Biochemist: A tryptophan on a beta strand stands out at this site on our target, the bacterial ribosomal silencing factor RsfS.

The target sequence is: MKRPPPQTARGLAQLCARIAWEKKADDIVVLHIGVIPNAPAEYFVIASCQTDTHLRAVAEAIEEATRQRGIRNPRREGWEAMQWVLLDYIDVVVHLFRPETRAYYRLERLWGDTPLLRLSEQSKRLYTVSASVPEQTSNAAGSLS

The starting minibinder is: MLTIKEIKEKYPFAFKMTQSLLRNTITRSLKKGKSKEEIKKIVIKQIFMMFNNLGAKDVTLSEAEKIFEFLYNKVKSQ

Folding the sequences together gives this model.
């Protein structure tokens, strides 16, 4: 085992987003849905892949990277059709979409004004683009930047 | 306007993904020590929200309760 696992849900979301970026997925966003009481996860990682082959490659790369860090395999959904693949790490859920499927379901709209984060290509760290709820500045702001 | 049955037939992957996320809410709520009744209120609200997003705006409480019971039992049975 060559690398330590991420210690937080945010760190896992960051890893997943970075792998998607390295594999050329498009329109990568991260939603901090955990700010909503009783959310189904802490973070959603959402990305677009142009082809079935590309979508599979991105999903497999994420799973390999998490496996190498000792993270249990995610629950998979949508693997057969490659229109919307879900990799479920419980507190982090990765959603990989064909672009037309993403535009139809508009998953990121469903959760309202949750903080939206993007991956900095330079630092490889997540940063908040839009926050409708004040962050816990002593904790979240220090760890986000 | 679509019924839940029509969504399951026309958009089976979205239906399955919706169920998967609802199961996560149940699992996470159980880990926080919430009662079945507390979890039911939470999940029914999410059922209405998520199925509305898929075009099912007339989901009844009875339908939502049946979905909740199915998913809750599935999570409890592992």
């Amino acid at each position: 085992m060559k690398r330590p696992p991420p210690q937080t849900a945010r760190g896992l979301a960051q890893l997943c987003a970075r792998i998607a970026w390295e594999k050329k997925a498009d329109d990568i966003v991260v939603l901090h849905i955990g700010v909503i009481p009783n959310a189904p996860a802490e973070y959603f990682v959402i990305a677009s892949c142009q082809t079935d082959t590309h979508l599979r490659a991105v999903a497999e790369a994420i799973e390999e990277a998490t496996r190498q860090r000792g993270i249990r395999n995610p629950r998979r959904e949508g693997w057969e059709a490659m229109q919307w693949v879900l990799l479920d790490y419980i507190d982090v859920v990765v959603h990989l979409f064909r672009p037309e499927t993403r535009a139809y379901y508009r998953l990121e709209r469903l959760w309202g004004d949750t903080p939206l984060l993007r991956l900095s290509e330079q630092s490889k760290r997540l940063y908040t683009v839009s926050a409708s709820v004040p962050e816990q500045t002593s904790n979240a702001a220090g760890s986000l930047s | 306007m679509l019924t839940i049955k029509e969504i399951k037939e026309k958009y089976p992957f979205a239906f399955k993904m919706t169920q998967s996320l609802l199961r996560n809410t149940i699992t996470r709520s159980l880990k926080k020590g919430k009662s079945k009744e507390e979890i039911k209120k939470i999940v029914i609200k999410q059922i209405f929200m998520m199925f509305n997003n898929l075009g099912a705006k007339d989901v009844t409480l009875s339908e939502a309760e049946k979905i909740f019971e199915f998913l809750y039992n599935k999570v409890k049975s592992q």

What kind of evidence do we have?

Structural biologist: Every structure is modelled, and every verdict on binding is predicted from that model rather than measured. Each mutant is compared with the parent, the best binder so far.

Biochemist: What does T25S/N53E do to the binder?

Structural biologist: Predicted affinity falls sharply. S25, in helix 2, gains a hydrogen bond to the backbone of target N38. In helix 3, E53 still touches target L110 but loses asparagine's bond to the target Y105 backbone. Glutamate's side chain cannot donate that bond, which may matter, though either change could be responsible.

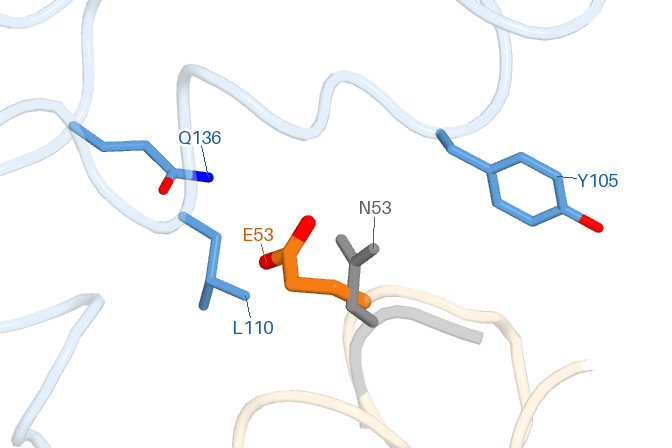
N53E near target Y105 and L110, with the old side chain gray, the new one orange and target residues blue. Dashes in these pictures mark polar contacts in a single prediction; the text goes by what most predictions agree on, which may be fewer bonds.

Biochemist: And L21F/Q46I?

Structural biologist: It underperforms badly in silico. F21, in helix 2, meets target F44 and H95 as leucine does, while I46, in helix 3, gives up glutamine's hydrogen bond to the target N38 backbone. The missing bond or the bulkier ring could be the cost.

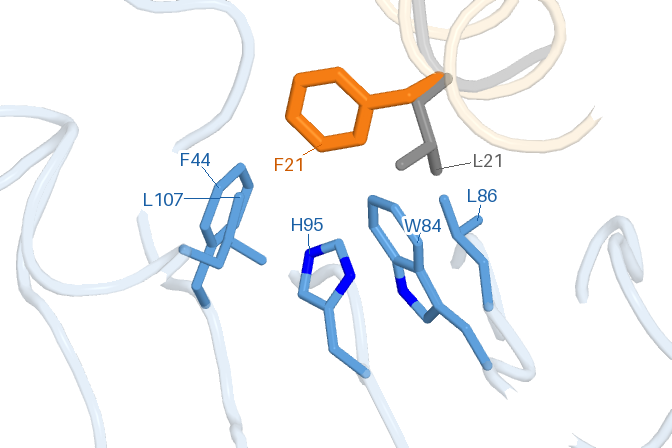
L21F near target F44, L86 and H95, with the parent overlaid on the mutant's pose.

Biochemist: How about N24Q/M49Y?

Structural biologist: By the model, it is far less likely to bind. In the parent, N24 hydrogen-bonds to target R75 and D88, and M49 rests against target L110 and W111. Larger side chains may not fit, but the mutant cannot be placed reliably enough to tell.

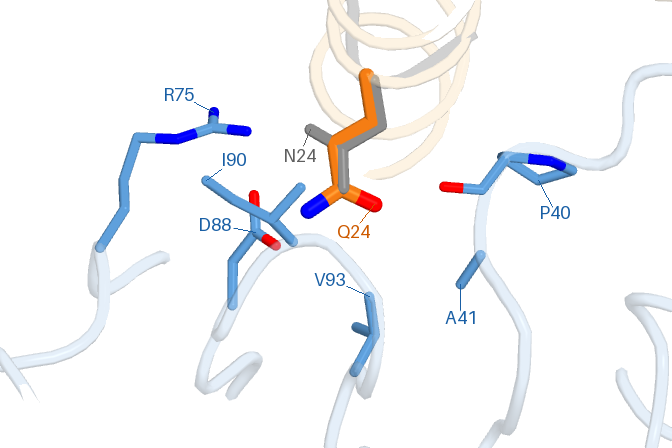
N24Q overlaid on the parent's pose, near target P40, R75 and D88.

Biochemist: What happens with R28W?

Structural biologist: It is predicted to destabilize the complex greatly. From helix 2, the binder's arginine forms salt bridges with target E42 and D91 and a hydrogen bond to the A39 backbone. Tryptophan still lies against target P40, A41 and I90 but loses those polar links. Packing apparently cannot replace charge pairing at these acidic loops.

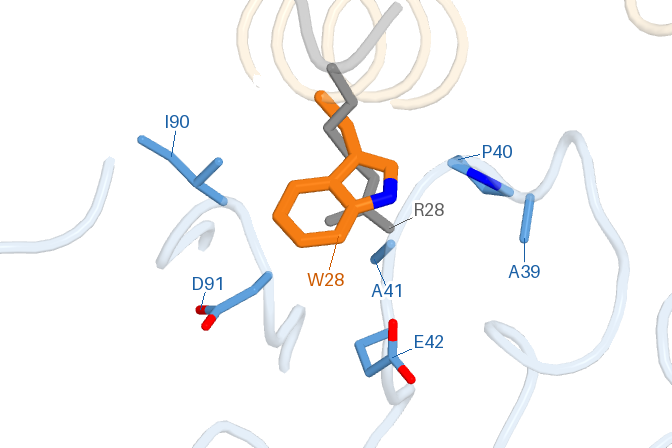
R28W among target A39, P40, E42 and D91.

Biochemist: And A14Y?

Structural biologist: Predicted affinity holds about level, so the starting design remains the parent. The binder's alanine touches target Y105; tyrosine reaches W84 as well, while binder L21 loses target H95. An added aromatic contact need not bring a net gain.

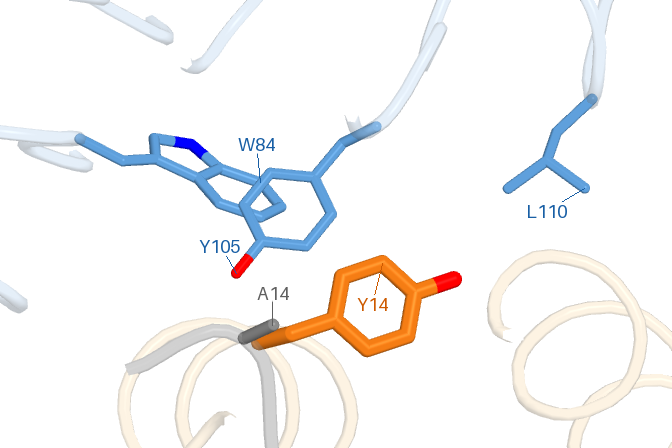
A14Y beside target W84, Y105 and L110.

Biochemist: Where does M17S/F51Y land?

Structural biologist: It outperforms the parent in silico and takes its place. M17, in helix 2, lies across target E77, W84 and L86, whereas serine keeps only W84. Binder A14 now reaches target W84, and binder L21 reaches target L86. Neither ring at position 51, in helix 3, holds a lasting contact with RsfS. The binder may settle differently, but neither change can take the credit alone.

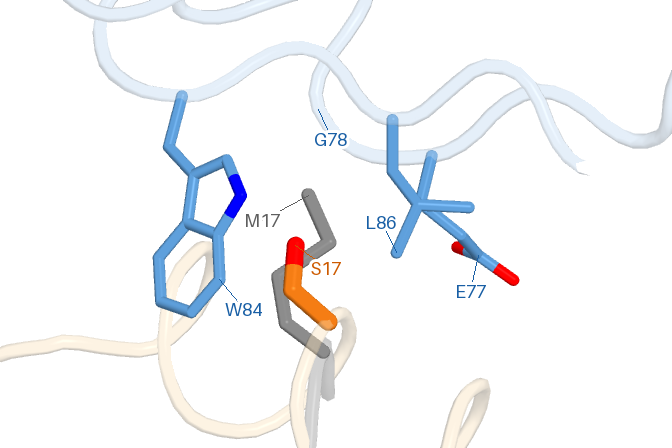
M17S beside target E77, G78, W84 and L86.

Biochemist: On that parent, what does L21E do?

Structural biologist: Predicted affinity drops steeply. The binder's leucine nestles among target F44, L86, V93 and H95. The mutant has no dependable placement, but burying a carboxylate in that largely nonpolar patch is probably costly.

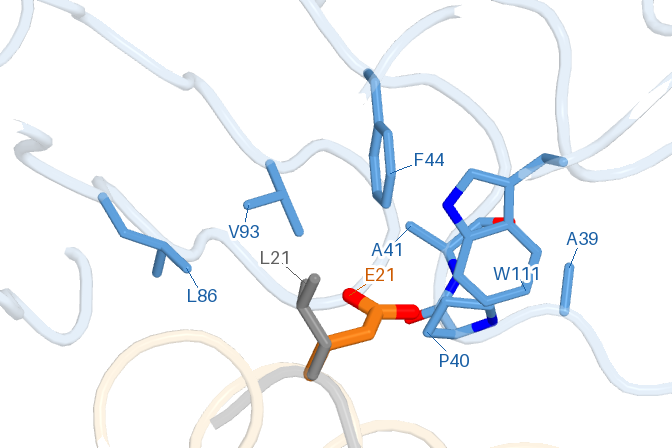
L21E overlaid on the parent's pose, near target F44, L86 and V93.

Biochemist: And the opposite charge, L21R?

Structural biologist: This mutant is also much less likely to bind, by the model, and its position is uncertain. With both charges disfavored, the patch around target F44 seems to need a hydrophobic partner.

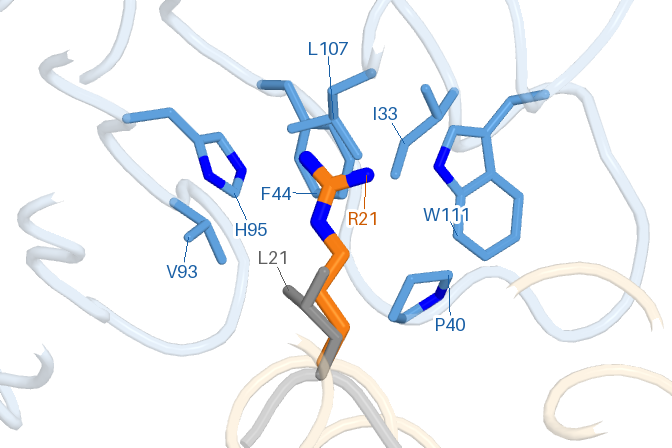
L21R overlaid on the parent's pose, near target F44, V93 and H95.

Biochemist: What about N24E/T25L?

Structural biologist: It underperforms by a wide margin in silico. Binder N24 hydrogen-bonds to target R75, D88 and the P40 backbone, while T25 only grazes the target loop from N38 to P40. Glutamate might repel D88, and leucine might crowd the loop; without a trustworthy structure, both remain guesses.

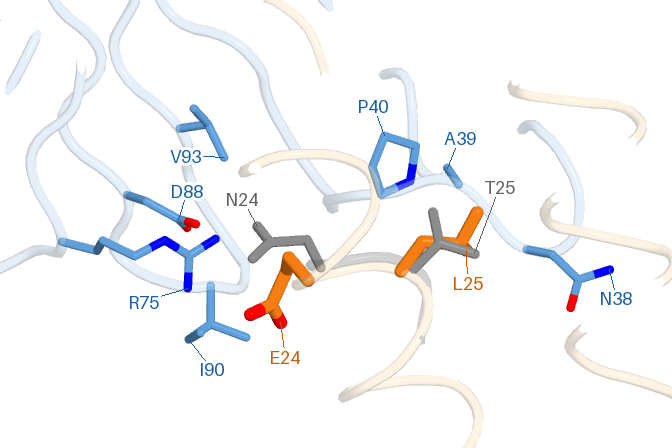
N24E/T25L overlaid on the parent's pose, near target N38, P40, R75 and D88.

Biochemist: And T25E by itself?

Structural biologist: Predicted affinity falls a long way, and the model finds no convincing arrangement. Threonine's faint contacts with the target loop don't explain so large an effect. Perhaps the space cannot accommodate a longer, charged side chain.

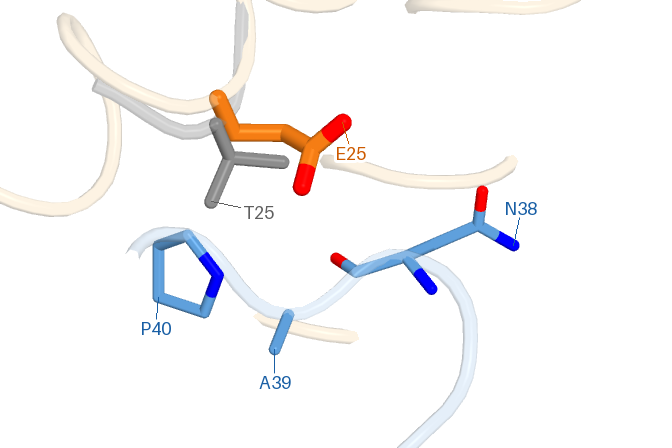
T25E beside target N38, A39 and P40.

Biochemist: How does K31R fare?

Structural biologist: It performs about like the parent in silico and is not kept. The lysine, in helix 2, brushes target I90; arginine makes a salt bridge with target D91, and binder S20 gains a hydrogen bond to target D88. Such polar pairs may only repay the cost of shedding water.

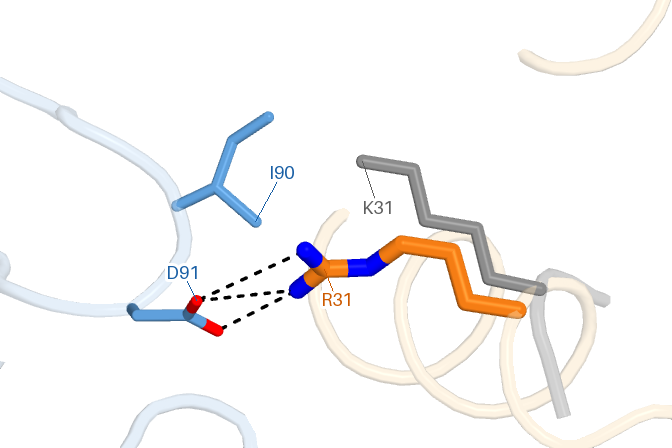
K31R beside target I90 and D91.

Biochemist: What comes of R28S?

Structural biologist: The change is predicted to destabilize the complex severely. The new contacts are uncertain, but serine has neither the reach nor the charge for arginine's salt bridges to target E42 and D91, which likely explains the loss.

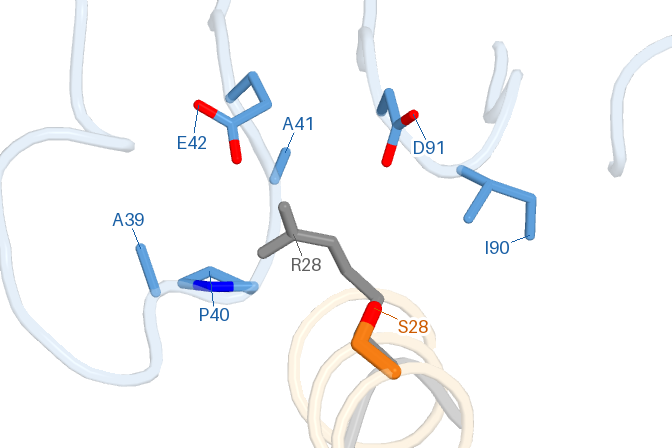
R28S overlaid on the parent's pose, near target A39, E42 and D91.

Biochemist: And R28V/I42Y?

Structural biologist: Binding becomes far less likely, by the model, with no reliable structure to inspect. Valine removes the positive charge facing target E42 and D91, and tyrosine enlarges a helix 3 residue that leans on target N38. The other changes at binder position 28 make valine the suspect, although tyrosine may contribute.

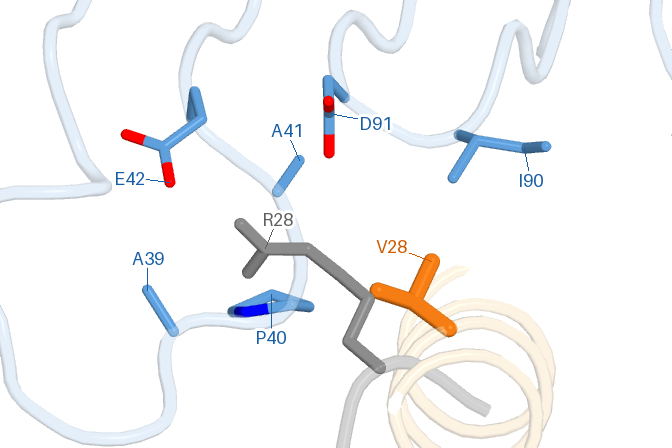
R28V among target P40, E42, I90 and D91.

Biochemist: What does P12S do?

Structural biologist: Predicted affinity rises, and this mutant becomes the parent. Neither proline nor serine, at the start of helix 2, steadily touches the target. Further along, binder Q19 and S20 gain hydrogen bonds to target E77 and D88, respectively, while binder F13 loses target Q83 and binder A14 loses target W84 and Y105. Removing proline's rigid ring may let the helix seat differently.

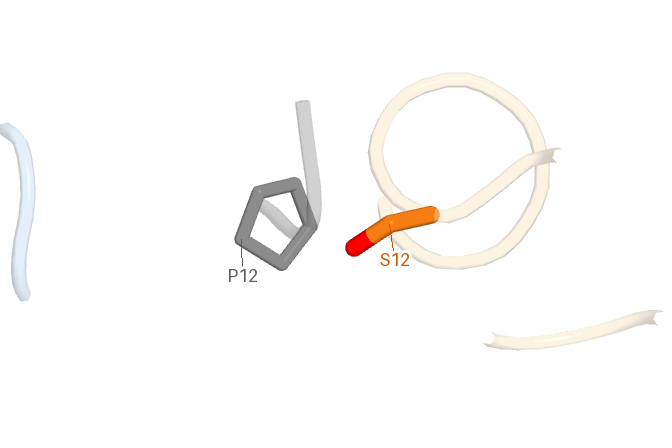
P12S with the parent overlaid on the mutant's pose and no target residue near enough to draw.

Biochemist: How about F13Y/K34P?

Structural biologist: It underperforms in silico. Binder F13 sits against target W84 and Y105; tyrosine adds a hydrogen bond to Y105 but leaves W84. In a binder loop, proline removes K34's glancing contact with target N38. Lost aromatic packing or a stiffer loop could account for the result.

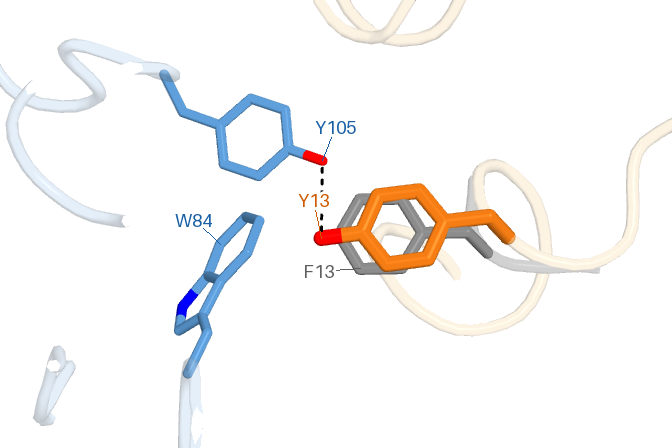
F13Y beside target W84 and Y105.

Biochemist: And S17M, restoring the methionine?

Structural biologist: It is predicted to stabilize the complex, so it is carried forward. The binder's serine touches only target W84, while the longer, flexible methionine also covers E77 and G78, plausibly filling the interface better. Serine therefore may not be what helps in M17S/F51Y, although P12S has since altered the setting.

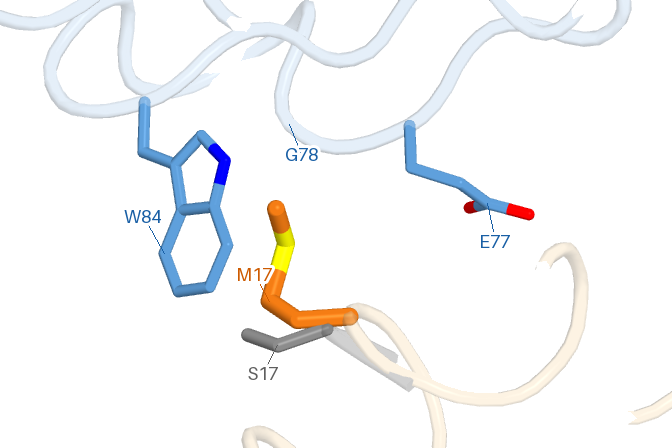
S17M beside target E77, G78 and W84.

Biochemist: What about R28K/N53K?

Structural biologist: Predicted affinity is essentially unchanged, and the parent stays. Binder K28 retains the salt bridges to target E42 and D91, despite losing arginine's packing and backbone bond. Binder K53 preserves the contact with target L110 and the bond to the Y105 backbone. Positive charge looks like the main requirement at position 28.

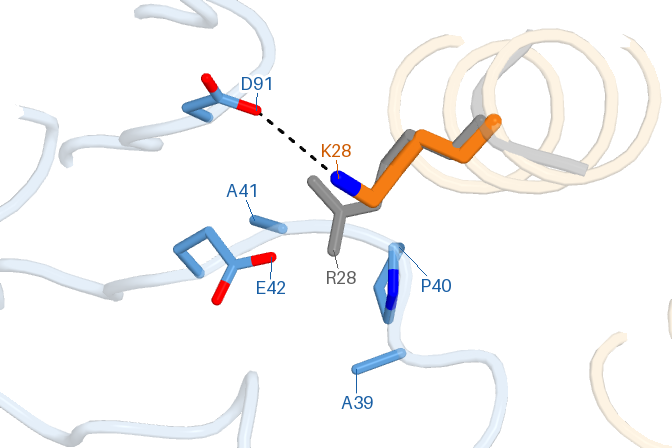
R28K among target A39, P40, E42 and D91.

Biochemist: And N53H?

Structural biologist: By the model, it is about as likely to bind as the parent, and it is not adopted. Histidine keeps asparagine's contacts with target L110 and the Y105 backbone, though binder Q46 loses target W111. Asparagine, lysine and histidine can all donate a hydrogen bond, unlike glutamate, which may be why they are tolerated.

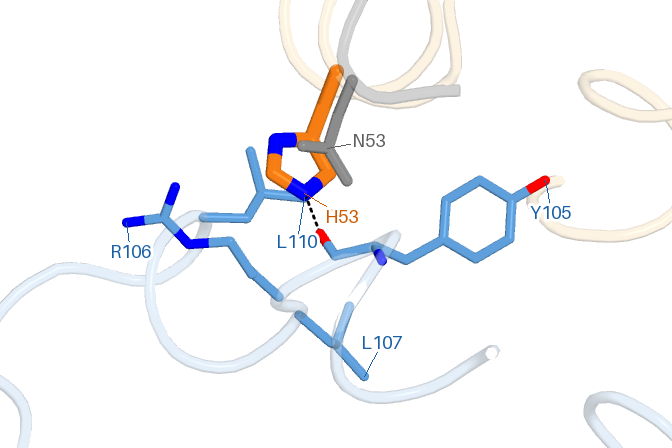
N53H beside target Y105, R106, L107 and L110.

Biochemist: How does K16E/N24V do?

Structural biologist: Predicted affinity falls. Binder K16 hardly reaches target E77; glutamate bonds to the target G78 backbone but brings a like charge near E77. Binder V24 still touches target P40 and I90, yet loses asparagine's hydrogen bonds to their backbones and to R75 and D88. Binder S20 also lets go of target R75. Both repulsion and lost bonds could contribute.

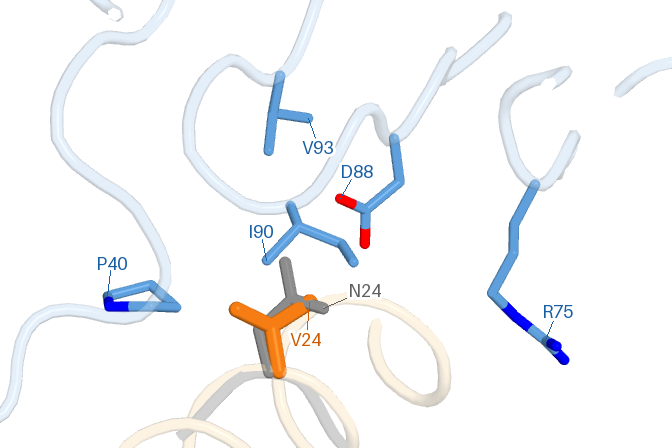
N24V among target P40, R75, D88 and I90.

Biochemist: Which design comes out best overall?

Structural biologist: The one carrying P12S/F51Y, with methionine back at position 17. It far outperforms the start in silico, with a confidently modelled interface. Neither changed residue steadily contacts the target, so the benefit is presumably indirect.

Its sequence is: MLTIKEIKEKYSFAFKMTQSLLRNTITRSLKKGKSKEEIKKIVIKQIFMMYNNLGAKDVTLSEAEKIFEFLYNKVKSQ

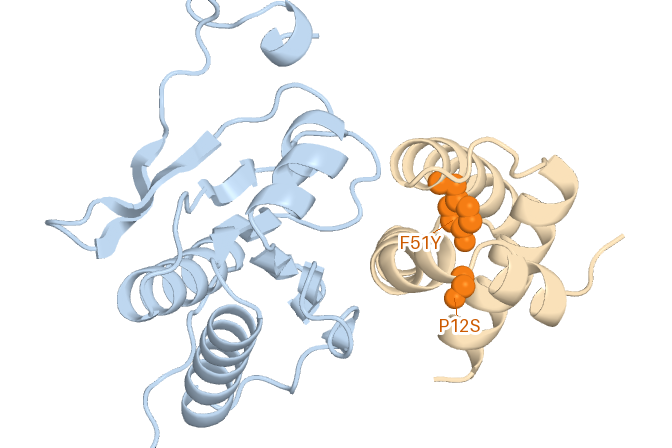
The whole final complex, with the target pale blue, the binder pale orange and side chains that differ from the start as orange spheres.

Biochemist: So what does RsfS want from a binder?

Structural biologist: Along binder helix 2, the predictions favor a long, positive side chain at 28 for target E42 and D91, and leucine at 21 for the patch around target F44 and V93. Binder F13 and M17 cover target W84. Asparagine at 24, supported by binder S20, donates and accepts hydrogen bonds around target R75 and D88, though its replacements all come paired with other changes.

Along helix 3, the modelled interface uses M49 and M50 against target W111, Q46 at the target N38 backbone, and a hydrogen-bond donor at 53 for the target Y105 backbone.

The predictions argue against charge at binder position 21, glutamate at 25 and loss of the positive charge at 28. They favor preserving those central contacts while exploring positions outside the interface, such as 12, that may influence how the helices sit.